The target is an SRPBCC domain-containing protein from Nitrosopumilus sp.: MPEILHRIFIEADPETIYKAITTEQGLKSWWTTDVKVEPKEGTISRFGFPGHTTVFHMHIDKLIPNKSVQWTCQGEDDEWKNTKIAFDIKSLENNQSSLTFRHEKWNSTEGYFADCNTTWGHLMVLLKQCAEGKGSEPYFHD

The starting antibody Fv, with heavy and light chains each numbered sequentially: VH: QVQLQESGPGLVAPSQSLSITCTVSGFSHTKANSNWVRQPPGKGLEWLGMIHYNGSIAYNSALKSRLSISKDNSKSQVFLKMNSLHTDDTARYYCARASASSSVYWGQGTTLTVSS VL: DIVLTQSPASLSASVGETVTITCRASGNIYNRLAWYQQKQGKSPQLLVYYTDDLVDGVPSRFSGSGSGTQYSLKINSLQPEDFGSYYCQHVDRRSHTFGGGTKLEIK

Here is the predicted structure of the unmutated complex.
Amino acid sequence: MPEILHRIFIEADPETIYKAITTEQGLKSWWTTDVKVEPKEGTISRFGFPGHTTVFHMHIDKLIPNKSVQWTCQGEDDEWKNTKIAFDIKSLENNQSSLTFRHEKWNSTEGYFADCNTTWGHLMVLLKQCAEGKGSEPYFHD
Amino acid sequence: QVQLQESGPGLVAPSQSLSITCTVSGFSHTKANSNWVRQPPGKGLEWLGMIHYNGSIAYNSALKSRLSISKDNSKSQVFLKMNSLHTDDTARYYCARASASSSVYWGQGTTLTVSS
Amino acid sequence: DIVLTQSPASLSASVGETVTITCRASGNIYNRLAWYQQKQGKSPQLLVYYTDDLVDGVPSRFSGSGSGTQYSLKINSLQPEDFGSYYCQHVDRRSHTFGGGTKLEIK
Repeated sequence: MPEILHRIFIEADPETIYKAITTEQGLKSWWTTDVKVEPKEGTISRFGFPGHTTVFHMHIDKLIPNKSVQWTCQGEDDEWKNTKIAFDIKSLENNQSSLTFRHEKWNSTEGYFADCNTTWGHLMVLLKQCAEGKGSEPYFHD
Repeated sequence: QVQLQESGPGLVAPSQSLSITCTVSGFSHTKANSNWVRQPPGKGLEWLGMIHYNGSIAYNSALKSRLSISKDNSKSQVFLKMNSLHTDDTARYYCARASASSSVYWGQGTTLTVSS
Repeated sequence: DIVLTQSPASLSASVGETVTITCRASGNIYNRLAWYQQKQGKSPQLLVYYTDDLVDGVPSRFSGSGSGTQYSLKINSLQPEDFGSYYCQHVDRRSHTFGGGTKLEIK
């Protein structure tokens, strides 16, 4: 099954990165202002986007502090439904961490797969900037 | 505060073309989808088309051959053009704009009358 | 293209009553259904998006529900300011079809 894969290197410790991807305040700083989340396995997070053509409901499958976050996309979106999003954080030397992002289990590369691949790339840059204390606004806001 | 203002010709003869401009103020960024909607007198809402923030465009399939939507981000303007007007095109024409917030902003609309 | 059949076309109710407006889609729309209110002489206002998500500031007496091809807007404890027209809308990346509307009149 197709997957989207990005890797970035961040001058921040794993805890800072983990908070940016698990807390409501963290997610609102780089992705979208329309977020509702409780950072606990088994809960459903909600993410809204421009014009509400897309609203994603993410089941929090796994939270391993400072190391791993996994979501399954639920709801009725026919391209994202049952896809999985995974963040894996590794501490490196010289005050750096790596973040590997996956959006996997797509049924096809038709439709919005390529657009999402591009947008996730932009979002990973914003996440890096936010975690390094250099961010200003999430990708989607107003 | 976000505000939208439609401006258009008001009265146009059949078979001519319509051009309407939506001017947006109060937005600080360009990641918003812009829609055109019309409402004939005493009737319901009809979606005409949308320009996505990435520049892609979708049209009402029944009207697609007569419609053109474009934008000029430097002037915060969105444009609607409709060719080959009929008297049935008489309506109030609205622009509407949505970003990531839960709000969608609508203009007051501008009236088009198609009459000889 | 998806066709939305909205019912009833008009409805009269008293203050304090509960009313329900329905919207049937010609095919599965995957919860991509919004509800608008339009008061006479005014622009439409979004109430609900993605079936059941209320816009900030919309009173909690409004609620949306549904799935597949069947959707509803419910107004509990109807207030004088709730009269006007209501429209459902299928909100998709390629099409934003409206229903035919429901005129709600307060007795």

All structures and binding outcomes here are computed predictions, not measurements.

## Design 1: heavy Y53G

Taken alone, heavy Y53G may well bind far less tightly than the starting antibody, which remains the template. Heavy Tyr53, in CDR-H2, rests against target Pro50 and Phe140. With glycine, the antibody cannot be placed reliably, suggesting that the ring provides an important nonpolar anchor.

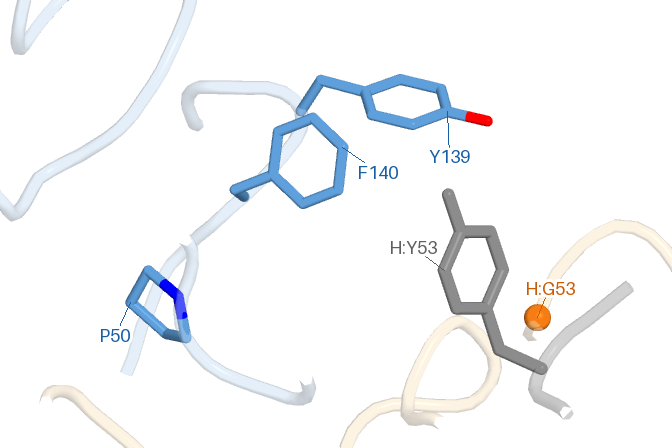
Heavy Y53G, with the old residue gray, the new one orange, and target Pro50, Tyr139 and Phe140 blue. The close-ups each come from a single predicted structure, whose polar contacts are dashed; the discussion ignores those that don't recur across predictions.

## Design 2: light N31K

Light N31K brings essentially no predicted change from the template and is not kept. The CDR-L1 asparagine only grazes target Glu76, and lysine finds no lasting partner despite its complementary charge.

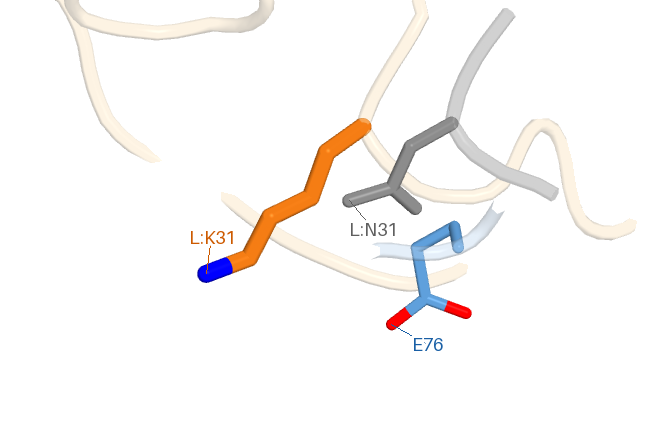
Light N31K beside target Glu76.

## Design 3: heavy Y53L + light R93K

For heavy Y53L + light R93K, binding probably deteriorates sharply, and the template stands. Heavy Tyr53 meets target Pro50 and Phe140, while light Arg93, in CDR-L3, meets target Tyr112. The variant has no dependable binding geometry. Losing the aromatic ring is again a plausible cause, but the lysine may contribute.

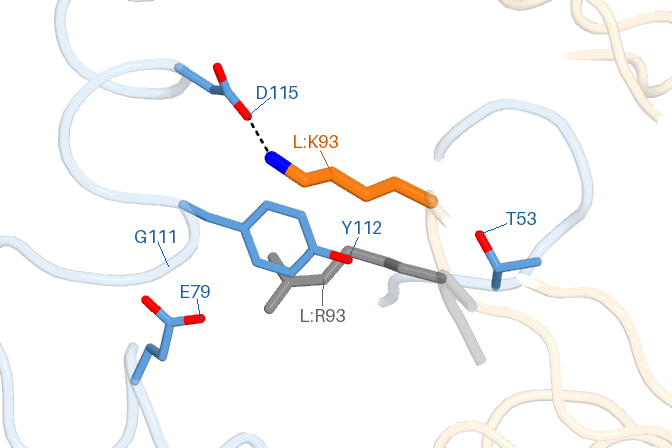
Light R93K with target Thr53, Glu79, Tyr112 and Asp115.

## Design 4: heavy H52Q

Heavy H52Q renders the antibody stickier in the prediction and enters the template. The CDR-H2 histidine has no stable target contact, and glutamine merely brushes target Thr53, so the benefit seems indirect. Heavy Asn33 gains a hydrogen bond to target Thr53, light Arg93 settles against that threonine, and light Asp53 forms a salt bridge with target Lys36. Heavy Ser101, light Tyr49 and light Val91 give up contacts.

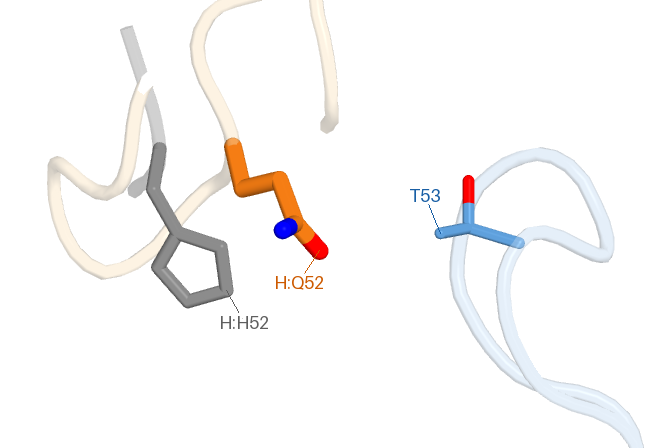
Heavy H52Q beside target Thr53.

## Design 5: heavy Y53W

On its own, heavy Y53W may well tighten binding, and it is carried forward. In the current template, the tyrosine lies against only target Phe140, whereas tryptophan spans target Pro50, Tyr139 and Phe140. Its broader ring system probably covers this proline and aromatic patch more fully.

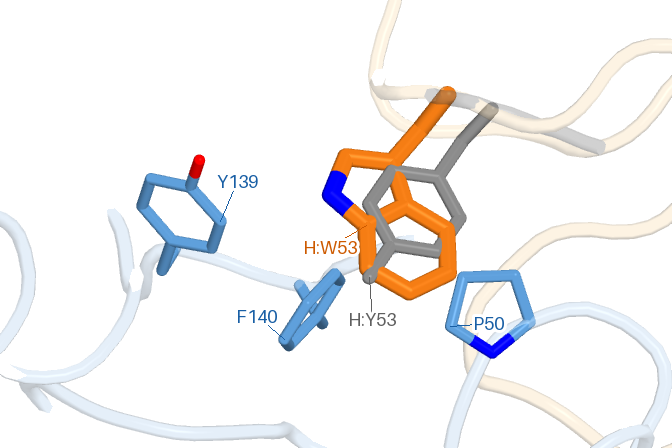
Heavy Y53W with target Pro50, Tyr139 and Phe140.

## Design 6: heavy A100L

Heavy A100L is a predicted regression and is dropped. Leucine keeps this CDR-H3 alanine's contacts with target Phe140 and His141, reaches target Asp34 and Phe49, and adds a backbone hydrogen bond to target Asp142. However, heavy His29 loses target His141, and heavy Ser101 loses a hydrogen bond to target Asp142. Greasy bulk may be poor compensation in these partly polar surroundings.

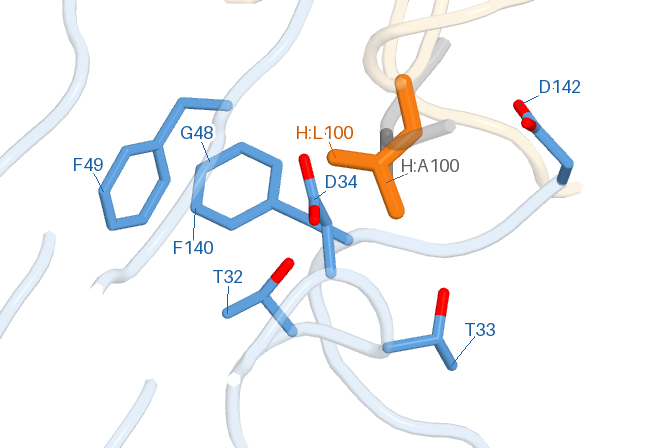
Heavy A100L with target Asp34, Phe49, Phe140 and Asp142.

## Design 7: light D92S

With light D92S, binding probably stays about the same, so the template keeps aspartate. Either residue only skims target Thr53 from CDR-L3, suggesting that the charge matters little.

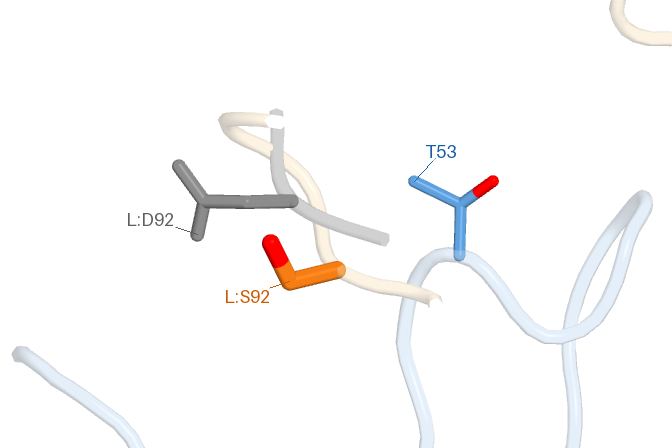
Light D92S beside target Thr53.

## Design 8: light Y50L + H96L

Light Y50L + H96L makes the modelled antibody stickier, and both substitutions join the template. In CDR-L2, light Tyr50 contacts target Val55 and His57, whereas leucine fits against target Arg46, His52 and Val55. In CDR-L3, light Leu96 presses on target Thr53, which histidine hardly reaches.

Light Val91 and Arg93 also gain contacts with that threonine. Heavy His29 gains a hydrogen bond to the backbone of target Asp142, while heavy Ser99 and Ser101 lose bonds to that residue. Closer nonpolar fit may explain the gain, though neither substitution is tested alone.

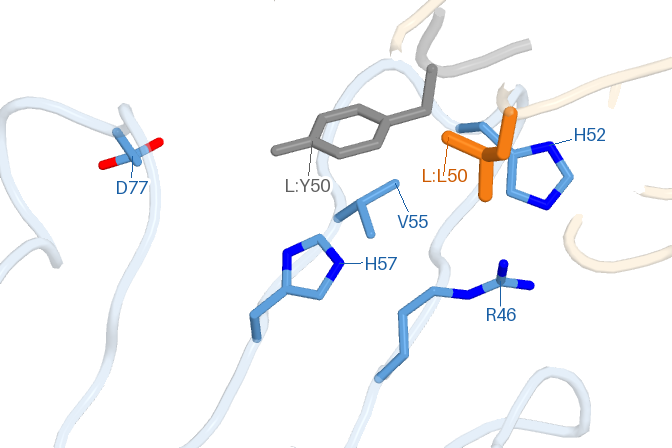
Light Y50L with target Arg46, His52, Val55 and His57.

## Design 9: heavy A100N

By itself, heavy A100N may well bind as tightly as the template, which retains alanine. Asparagine preserves the contacts with target Phe140 and His141 and adds hydrogen bonds to target Thr32, Thr33 and Asp142, but heavy His29 loses its contacts. A polar side chain appears better tolerated here than leucine, with gains and losses roughly cancelling.

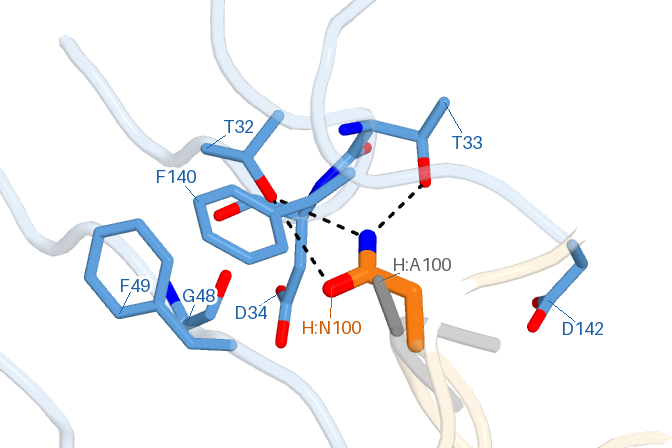
Heavy A100N with target Thr32, Thr33, Phe140 and Asp142.

## Design 10: heavy N33S + light L50E

Heavy N33S + light L50E is a step back in computed binding and is discarded. Heavy Asn33, in CDR-H1, hydrogen-bonds to target Thr53 and the backbone of target Pro50; the shorter serine loses these bonds. At light position 50, glutamate keeps only leucine's contact with target Val55 and forms no salt bridge with target Arg46. Either loss could outweigh the polar contacts gained elsewhere.

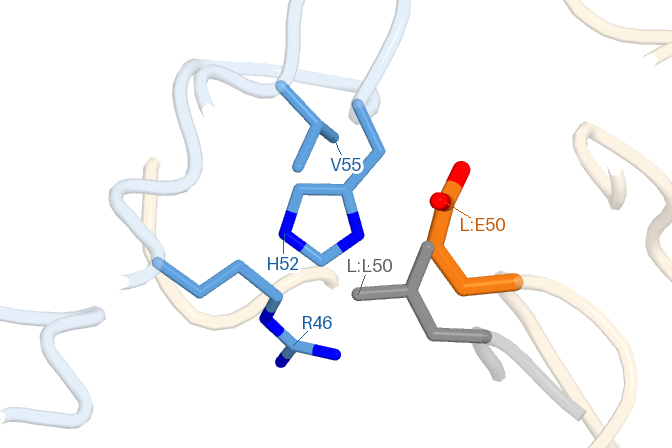
Light L50E with target Arg46, His52 and Val55.

## Design 11: heavy S101V + light L50N

For heavy S101V + light L50N, binding probably weakens greatly, and neither is kept. In CDR-H3, valine preserves serine's packing and backbone hydrogen bond with target Asp142. Light Asn50, however, barely reaches the patch that leucine covers, and light Arg93 and Leu96 no longer pack against target Thr53. This points toward lost light-chain packing without clearing the valine.

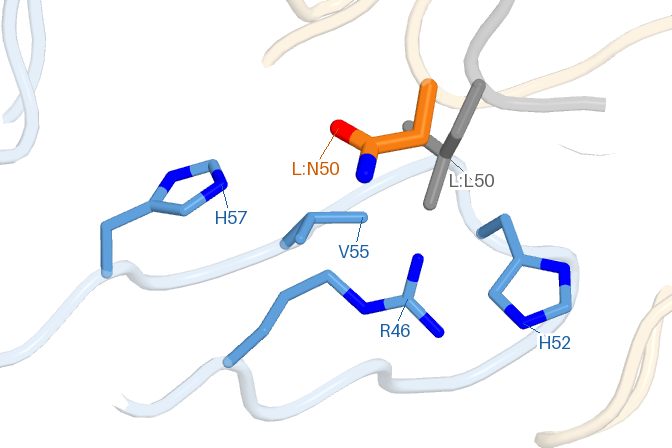
Light L50N with target Arg46, His52, Val55 and His57.

## Design 12: heavy N33D + light D53K

Heavy N33D + light D53K is predicted to leave the antibody far less sticky, so the template stands. Light Asp53, in CDR-L2, forms salt bridges with target Lys36 and Arg46, which lysine would be expected to repel. Aspartate at heavy position 33 lacks asparagine's hydrogen-bond donor for the backbone of target Pro50. No reliable complex emerges, so both explanations remain inferences.

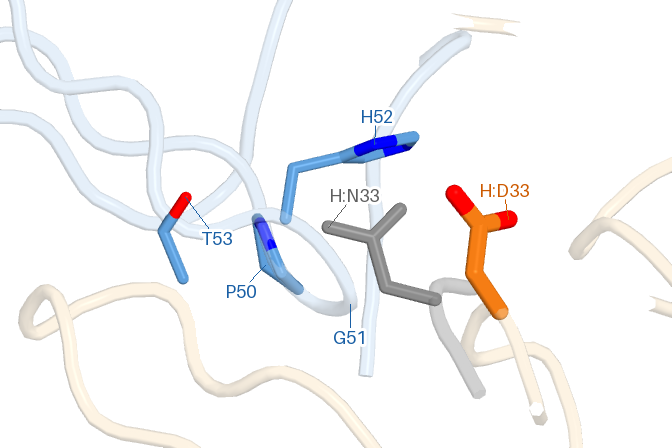
Heavy N33D with target Pro50, Gly51, His52 and Thr53.

## Design 13: light Y30H

Taken alone, light Y30H may well match the template's binding, and tyrosine stays. Both rings lean on target Glu76 from CDR-L1, so either apparently suffices.

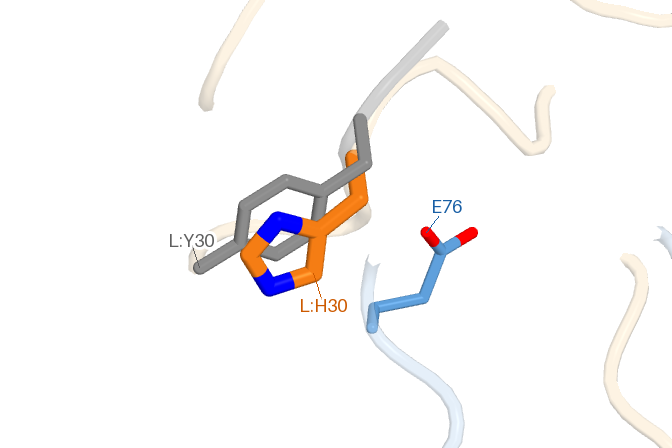
Light Y30H beside target Glu76.

## Design 14: light L96N

Light L96N makes no appreciable difference to predicted binding and is not adopted. Leucine's packing against target Thr53 dwindles to a faint touch. That contact seems dispensable, hinting that light Y50L contributes more to design 8.

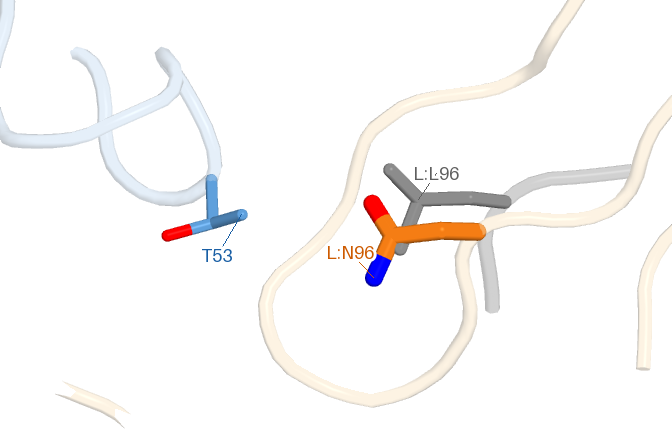
Light L96N beside target Thr53.

## Design 15: heavy N33I

With heavy N33I, binding probably deteriorates, and asparagine stays. Isoleucine still touches target Pro50 and Thr53, but its side chain cannot hydrogen-bond to them. Heavy Trp53 also loses target Tyr139, and light Leu96 loses target Thr53. Packing alone apparently cannot replace the amide's bonds.

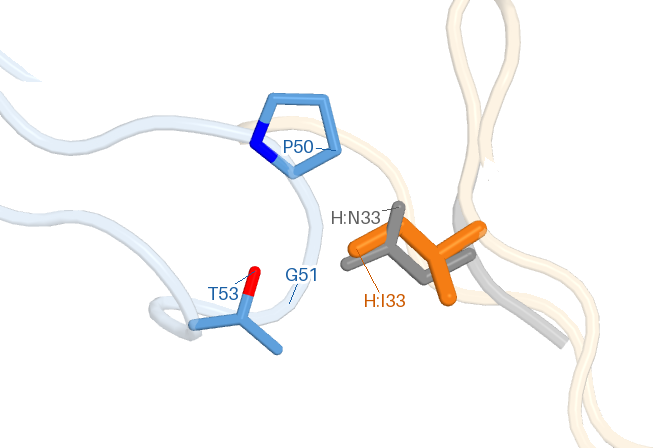
Heavy N33I with target Pro50, Gly51 and Thr53.

## What the predictions favor

The best overall is design 8, carrying heavy H52Q + Y53W and light Y50L + H96L, and predicted to bind far better than the start: VH: QVQLQESGPGLVAPSQSLSITCTVSGFSHTKANSNWVRQPPGKGLEWLGMIQWNGSIAYNSALKSRLSISKDNSKSQVFLKMNSLHTDDTARYYCARASASSSVYWGQGTTLTVSS VL: DIVLTQSPASLSASVGETVTITCRASGNIYNRLAWYQQKQGKSPQLLVYLTDDLVDGVPSRFSGSGSGTQYSLKINSLQPEDFGSYYCQHVDRRSLTFGGGTKLEIK

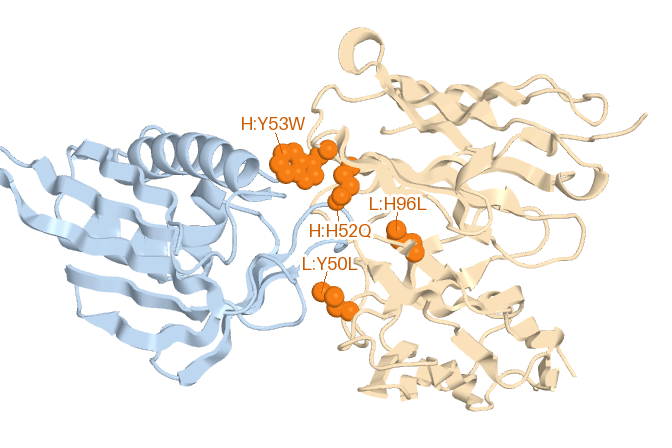
The final complex, with the target pale blue, the antibody pale orange and side chains that differ from the start as orange spheres.

On the heavy chain, the predictions favor a large aromatic at position 53 against target Pro50, Tyr139 and Phe140, and asparagine at 33 for hydrogen bonds to target Pro50 and Thr53. Glutamine is preferred to histidine at 52, and alanine or asparagine to leucine at 100.

On the light chain, they favor leucine at 50 against target Arg46, His52 and Val55, and aspartate at 53 facing target Lys36 and Arg46, although both preferences rest on paired substitutions. Light positions 30, 31, 92 and 96 tolerate the single substitutions tried.

The changes to avoid appear to be removing the ring at heavy 53, replacing the amide at heavy 33, adding nonpolar bulk at heavy 100, and placing glutamate or asparagine at light 50 or a positive charge at light 53.